Client: Which surface of the target, a DUF1795 domain-containing protein, does this nanobody cover?

Target sequence: MNKYLITLLISLASFSVWADNCEQRKLSFGELPFEQSDGLVVIIGPYQFNLPGAPIALVAFDGIMAAYPEKKYVSYQLIPNDSVAAALSQFTTKKLSSADLDRYLYGLYSVESLNEADQALVRAMRSDMQLDCRARLTSFTVGSGVQAIFQEATPTDPEHRILLFANDSTYLISVRGDKEMALNVLQTIALKQQ

Starting nanobody: QVQLVESGGGLVQAGGSLRLSCAASGLTSSPLISGWFRQAPGKEREFVAAILSDGTTFYADSVKGRFTISRDNSKNTQYLQMNSLKPEDTAVYYCAALVLLNPRRRRVDLYWGQGTQVTVSS

Predicted structure:
């Protein structure tokens, strides 16, 4: 079987600088103490966290959502491995794994280590996902020793998001509520106990 | 149901030009990547050109300076302008589109057209 998949070599001679003032946002770093709460323990992959208080409903849709009064919720899910990387390999080098793609998308890995084609792809995906200058991203180290990416809600995207990485998997916790509610969930995150 | 339909292929003499079109129907959102591939008889499919949602373009070395990819989002159509055609450009040309179905969950689909023949005679 002949493999003439051509590495996408890019003439980026005219990467247009956008005329607006939107700059790629750097990933910030912070620390939070670990504070376990009374809420129900949720297991997600190798991690656990506490739901805030008692939800009024659990809803199955694309993941699981714990619903609270005033249209607040906590949802949690596994982001699927490999489907994105497999599709992208048609257009790029085959070095980008699905889990590593997420680490590039959220700024844990520097895009400068990628070839020009893969850098352009990551930047286009960041734009389509609103992970460019429109996102406020912080890597928190929780006192339990867990590192998580926190994406703040905005008026146009009203979910706070907490991302956790393990091997080939990305885990997502989404919080609709105020920032303090989201940070309180984040503070409960630890490696699951057996 | 997503369908990609190529048109504009045919027979052309070396040095000539063709413009391929790929009309998409049934897409739920604009593609992250729109691209063209080609397959000559007895060879594996190879990448030709791509355009990203932000307008960034990429080309295989063999076609740089001769081919131009573009997209018209209002018509859900992508184009490949092929100039200075050579006999080695003879192939079936396929359009492709990669769509983010759910950006938060990173779900994608990759769609392919059925292909259009391009023949460059010397």
């Amino acid at each position: 079987m002949n493999k003439y998949l051509i590495t996408l070599l890019i003439s980026l001679a005219s990467f247009s600088v956008w005329a607006d003032n939107c700059e790629q946002r750097k990933l910030s770093f912070g620390e939070l103490p670990f504070e376990q709460s009374d809420g129900l323990v949720v297991i997600i992959g190798p991690y656990q966290f506490n739901l805030p208080g008692a939800p009024i409903a659990l809803v199955a849709f694309d993941g699981i959502m714990a619903a609270y009064p005033e249209k607040k919720y906590v949802s949690y899910q596994l982001i699927p491995n490999d489907s994105v990387a497999a599709a992208l390999s048609q257009f790029t080098t085959k070095k980008l794994s699905s889990a590593d793609l997420d680490r590039y998308l959220y700024g844990l890995y520097s895009v400068e280590s990628l070839n020009e084609a893969d850098q352009a792809l990551v930047r286009a995906m960041r734009s389509d996902m609103q992970l460019d200058c429109r996102a406020r991203l912080t890597s928190f180290t929780v006192g339990s020793g867990v590192q998580a990416i926190f994406q703040e809600a905005t008026p146009t995207d009203p979910e706070h998001r907490i991302l956790l990485f393990a091997n080939d998997s990305t885990y997502l916790i989404s919080v609709r509520g105020d920032k303090e509610m989201a940070l309180n969930v984040l503070q409960t995150i630890a490696l699951k106990q057996q | 149901q997503v369908q990609l339909v190529e048109s504009g292929g045919g027979l052309v003499q070396a040095g000539g030009s063709l413009r391929l079109s790929c009309a998409a129907s049934g897409l739920t959102s604009s593609p992250l990547i729109s691209g063209w591939f080609r397959q000559a008889p007895g060879k594996e499919r190879e990448f030709v050109a791509a355009i990203l949602s932000d307008g960034t373009t990429f080309y295989a070395d063999s076609v740089k300076g001769r081919f131009t990819i573009s997209r018209d989002n209002s018509k859900n159509t992508q184009y490949l302008q092929m100039n200075s055609l050579k006999p080695e450009d003879t192939a079936v040309y396929y359009c492709a589109a990669l769509v983010l179905l759910n950006p938060r969950r990173r779900r994608v689909d990759l769609y392919w057209g059925q292909g259009t023949q391009v023949t460059v005679s010397s």

Consultant: A largely helical face with neighbouring strands and loops, running from target F91 and L121 across M129 to D102 and R161. All structures and binding outcomes here are computed, and none has been measured. Numbering is sequential along each chain, with no antibody scheme.

Client: Taking the start as the best design so far, what is expected from F to Y at position 58 of the binder?

Consultant: Binding is likely comparable, so the edit is not kept. This CDR2 ring gives up target A120, keeps A117 and reaches F91, hydrogen-bonding to its backbone. The exchange seems to be even.

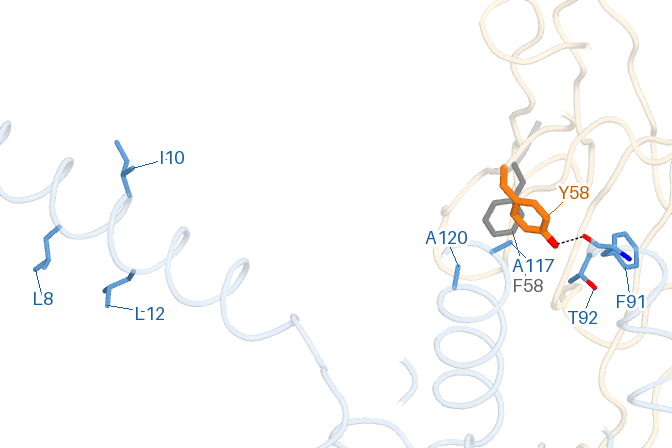
F to Y at position 58 near target F91, A117 and A120, with the old side chain gray, the new one orange and target residues blue. Here and below, any dashes link polar atoms that lie close in one sampled model; the text follows the consensus of the predictions, so the two can differ.

Client: Does S to L at position 29 gain or lose affinity?

Consultant: It gains predicted affinity and becomes the best design so far. Neither residue at this CDR1 position steadily touches the target, and binder R106 loses target Y106, so the contacts don't explain the gain.

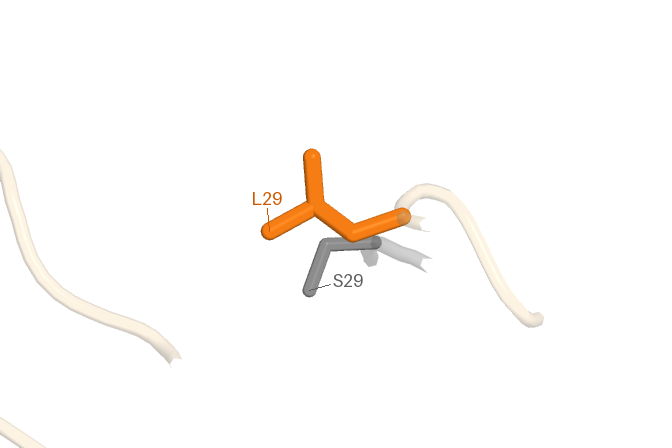
S to L at position 29, with no target residue close enough to draw.

Client: Would S to L at position 30, I to V at 33 and R to T at 105 disrupt binding?

Consultant: No, predicted binding improves, and all three carry forward. In CDR1, position 30 still has no steady contact, while the smaller V33 keeps target F91 and leaves L121, which binder L32 picks up. In CDR3, R105 had no stable partner in the preceding design, whereas T105 grazes target Q77 and I79. Binder R106 also gains a hydrogen bond to the backbone of target P80. No single edit can take the credit.

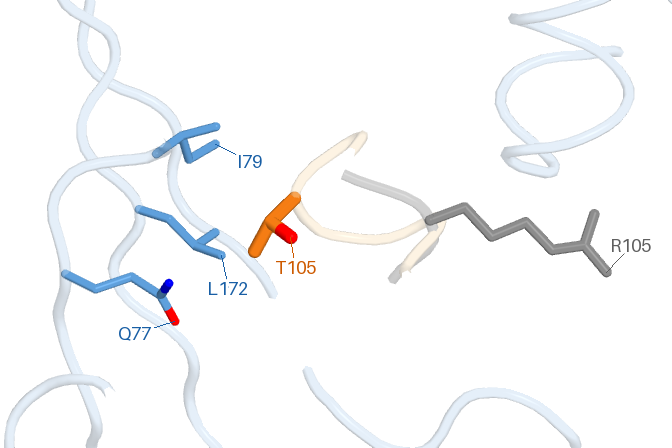
R to T at position 105 near target Q77, I79 and L172, with the old binder laid onto the new pose.

Client: How does R to F at position 106 affect recognition?

Consultant: Predicted recognition suffers greatly. This CDR3 arginine lies against target I79, N81, M125 and M129, hydrogen-bonds to the P80 backbone and forms a salt bridge with D102. Phenylalanine retains some nonpolar contact but can make neither polar link, which probably explains the drop.

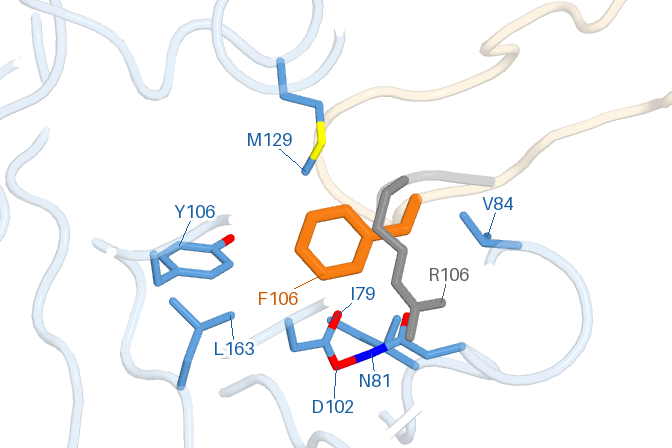
R to F at position 106 among target I79, N81, D102, Y106 and M129.

Client: Does the variant with D to A at position 54 hold on more tightly?

Consultant: Seemingly not; its modelled grip loosens. The CDR2 aspartate only brushes target A124, and alanine has no steady contact. So small a change hardly explains the loss, though the aspartate might help shape its loop.

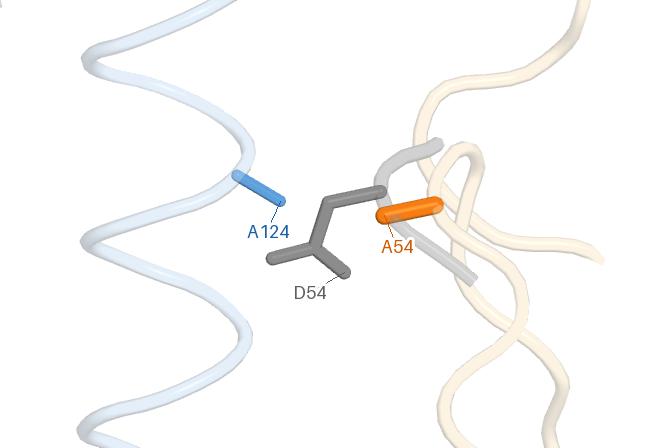
D to A at position 54 beside target A124.

Client: What is expected from A to Y at position 50, F to Y at 58 and L to A at 100?

Consultant: Binding is likely much impaired. In CDR2, Y50 reaches target A117 and L121 where alanine just grazed F91, and Y58 adds E116 and A120. In CDR3, A100 keeps little of leucine's contact with target D128. The pose shifts, and binder L32 and L52 both lose target L121. Since Y58 alone was neutral earlier, I suspect crowding at 50 or lost packing at 100.

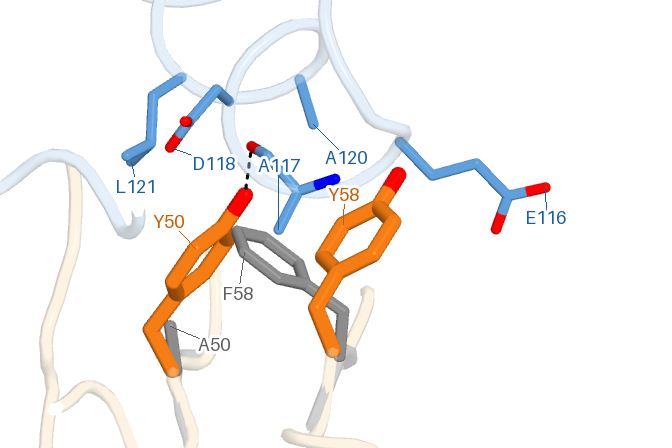
A to Y at position 50 and F to Y at 58 near target E116, A117, A120 and L121, with the old binder laid onto the new pose.

Client: Is affinity gained or lost with S to G at position 34, F to L at 58 and R to P at 104?

Consultant: Predicted affinity rises, making this the best design so far. Position 34 in CDR1 has no steady contact either way, and L58 still meets target A117. In CDR3, R104 formed a salt bridge with target E159 but sat close to the likewise positive R161. Proline keeps the R161 contact without that repulsion and may stiffen the loop, though its contribution isn't isolated.

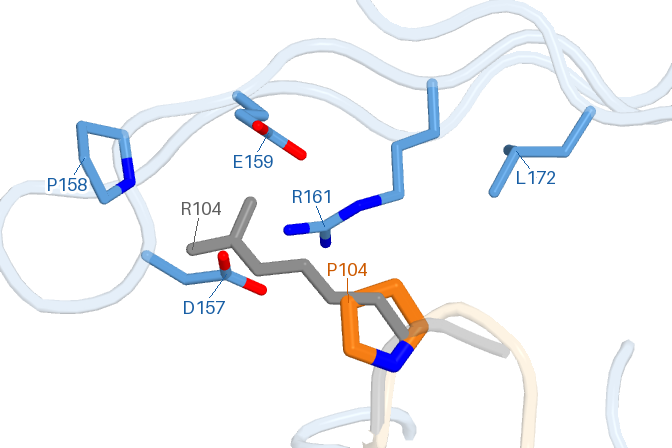
R to P at position 104 near target D157, E159 and R161.

Client: Would L to V at position 58, A to P at 96 and T to Q at 105 disrupt binding?

Consultant: Yes, severely, according to the prediction. V58 keeps target A117, P96 presses more closely on F91, and Q105 only skims Q77, I79 and P80, where threonine rested against I79. These modest changes don't account for the loss; proline might distort the strand leading into CDR3.

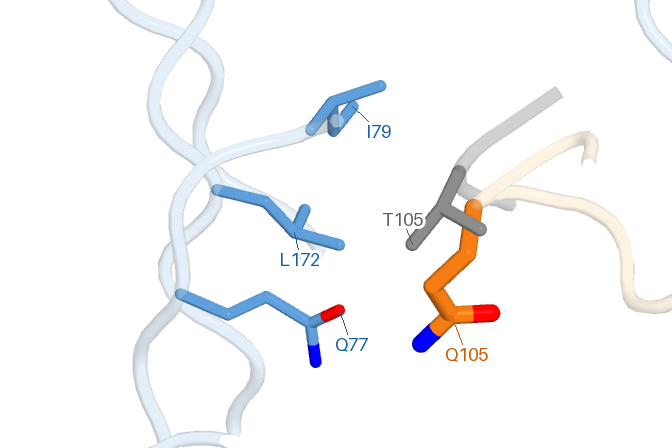
T to Q at position 105 near target Q77, I79 and L172.

Client: What happens to recognition with P to I at position 103, R to S at 106 and V to L at 108?

Consultant: It is predicted to suffer. Within CDR3, I103 loosens the contact with target M129, and L108 moves from V84 to L88. S106 touches target L101 and hydrogen-bonds to D102, but lacks arginine's charge and its reach to P80 and N81. That may be the main cost, although the edits came together.

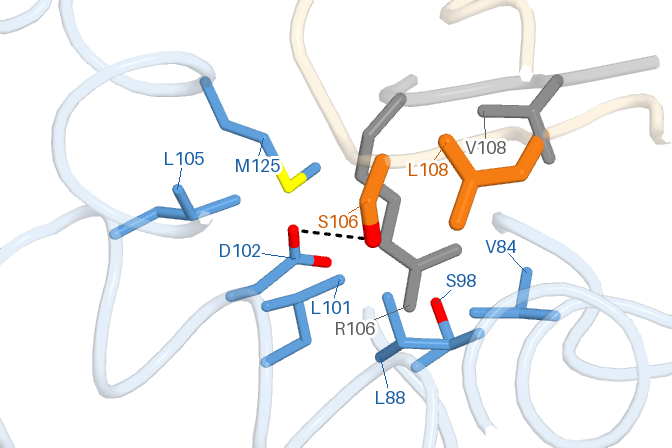
R to S at position 106 and V to L at 108 near target V84, L88, L101 and D102.

Client: On the best design so far, does R to F at position 106 give a tighter hold?

Consultant: Seemingly not; the modelled grip is far looser. The ring merely grazes target P80 and V84, the links to D102, N81 and the P80 backbone disappear, and binder T105 loses target I79. The preference for arginine apparently survives the neighbouring proline.

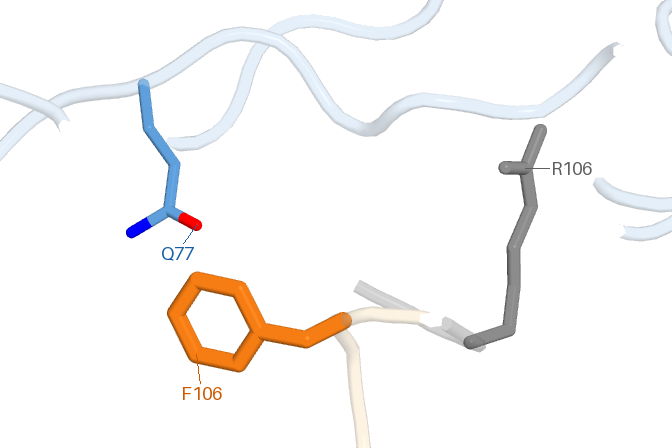
R to F at position 106 with target Q77, the old binder laid onto the new pose.

Client: What is the outlook for L to D at position 98, L to I at 100 and R to I at 106?

Consultant: Binding is likely far weaker. No reliable pose emerges, so the new contacts are unknown. The edits put a charge in place of the CDR3 leucine that met target F91, reshape the contact with D128 and remove the salt bridge to D102. Any could contribute.

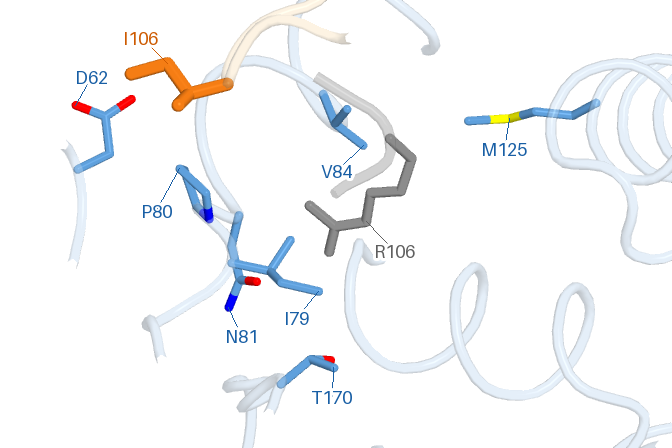
R to I at position 106 near target I79, P80, N81 and V84, with the variant laid onto the earlier design's pose.

Client: Does R to Y at position 106 gain or lose affinity?

Consultant: It loses predicted affinity, though less than phenylalanine does. Tyrosine lies against target V84, L105, M125 and M129 and hydrogen-bonds to D102. That bond plausibly softens the loss, without replacing the salt bridge or the links to P80 and N81.

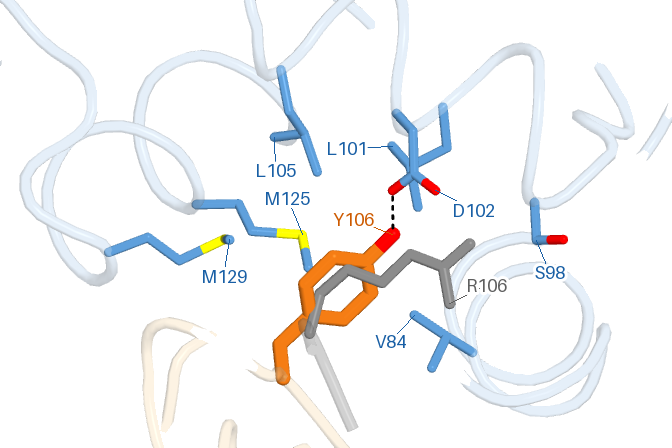
R to Y at position 106 among target V84, D102, L105, M125 and M129.

Client: Would L to R at position 32, P to W at 104 and V to F at 108 disrupt binding?

Consultant: Yes, predicted binding falls sharply. In CDR1, R32 trades nonpolar contact with target A124 and M125 for a salt bridge to D128, while binder S53 loses its hydrogen bond to that aspartate. W104 adds a hydrogen bond to target D157, and F108 reaches M125, which binder R106 loses. The new contacts may simply displace more useful ones.

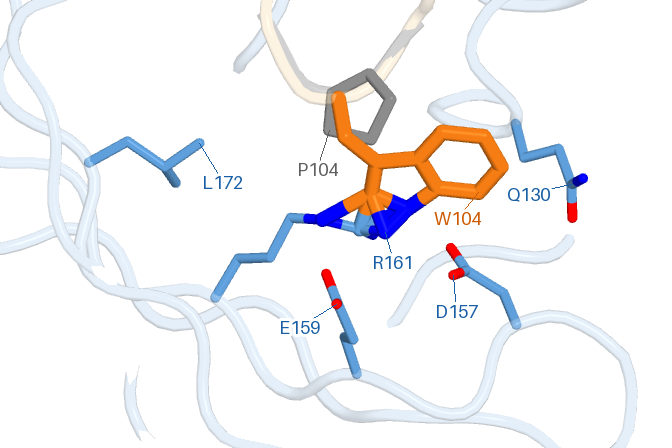
P to W at position 104 near target D157, E159 and R161.

Client: How is recognition affected by L to I at position 32, L to V at 58 and V to E at 108?

Consultant: It is expected to suffer badly, and the variant cannot be placed with confidence. The original residues met target A124, M125, A117 and V84, all nonpolar. Glutamate seems ill suited beside V84, but the branched replacements may also fit poorly.

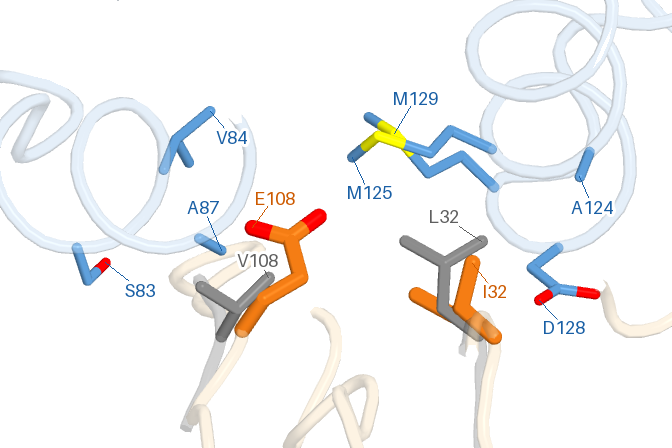
V to E at position 108 and L to I at 32 near target V84, A87, A124 and M125.

Client: Do L to M at position 32, L to Q at 52 and R to F at 106 tighten the hold?

Consultant: Seemingly not; the predicted grip is much weaker, with no dependable pose. Phenylalanine at 106 is costly even alone, so little can be concluded about M32, or about putting polar glutamine where CDR2's L52 covered target A120, L121 and A124.

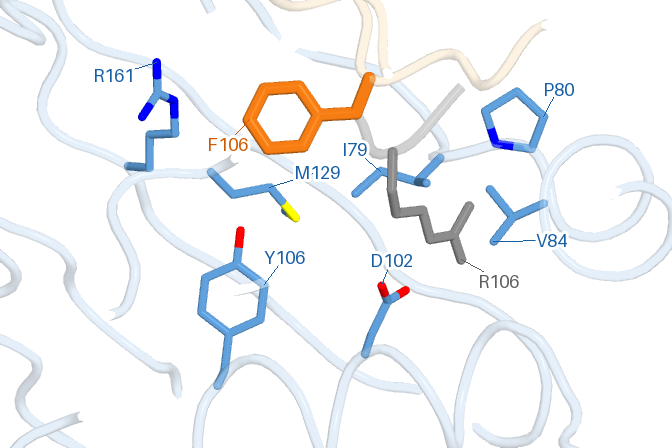
R to F at position 106 near target I79, P80, D102 and M129.

Client: What is expected from L to R at position 30, T to L at 57 and P to Y at 104?

Consultant: Binding is likely impaired. Positions 30 and 57 have no steady target contact before or after. Y104 keeps target R161 and hydrogen-bonds to D157, but binder L100 loses target D128 and binder T105 loses I79. Replacing proline may unsettle CDR3, though the other edits could matter too.

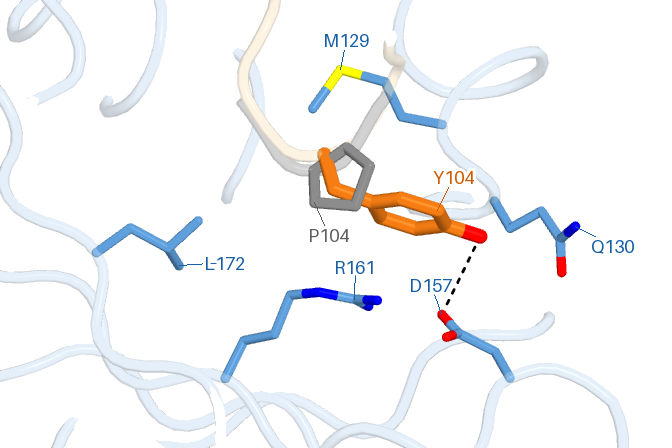
P to Y at position 104 near target M129, D157 and R161.

Client: Which design comes out best overall?

Consultant: The one carrying L29, L30, V33, G34, L58, P104 and T105. It is predicted to bind far better than the start, with a confidently modelled interface.

Final sequence: QVQLVESGGGLVQAGGSLRLSCAASGLTLLPLVGGWFRQAPGKEREFVAAILSDGTTLYADSVKGRFTISRDNSKNTQYLQMNSLKPEDTAVYYCAALVLLNPPTRRVDLYWGQGTQVTVSS

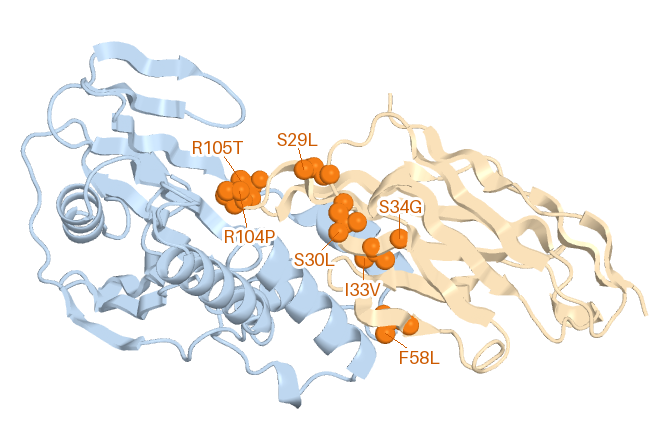
The final complex, with the target pale blue, the binder pale orange and side chains that differ from the start as orange spheres.

Client: What does this target want from a binder?

Consultant: The predictions most clearly favor arginine at binder position 106, whose long side chain lies among nonpolar target residues while bonding to D102, N81 and the P80 backbone.

They also favor nonpolar cover for the helices, although this evidence comes from contacts and combined edits. Binder V33, F37, L98 and L110 surround target F91; binder L32 and L52 cover target A120, L121, A124 and M125; and binder L58 and V108 meet target A117 and V84. Binder S53 supplies a hydrogen bond to target D128, and D54 is preferred over alanine. Compact, uncharged P104 and T105 appear to suit the edge by target R161 and I79, while leucine at 29 helps for reasons the contacts don't reveal.

Avoid replacing R106, especially with phenylalanine. Be wary of charges at 32, 98 or 108, large rings at 50 or 104, and proline at 96, each of which appears only in combinations predicted to bind worse. An added hydrogen bond or salt bridge need not help when established contacts are lost with it.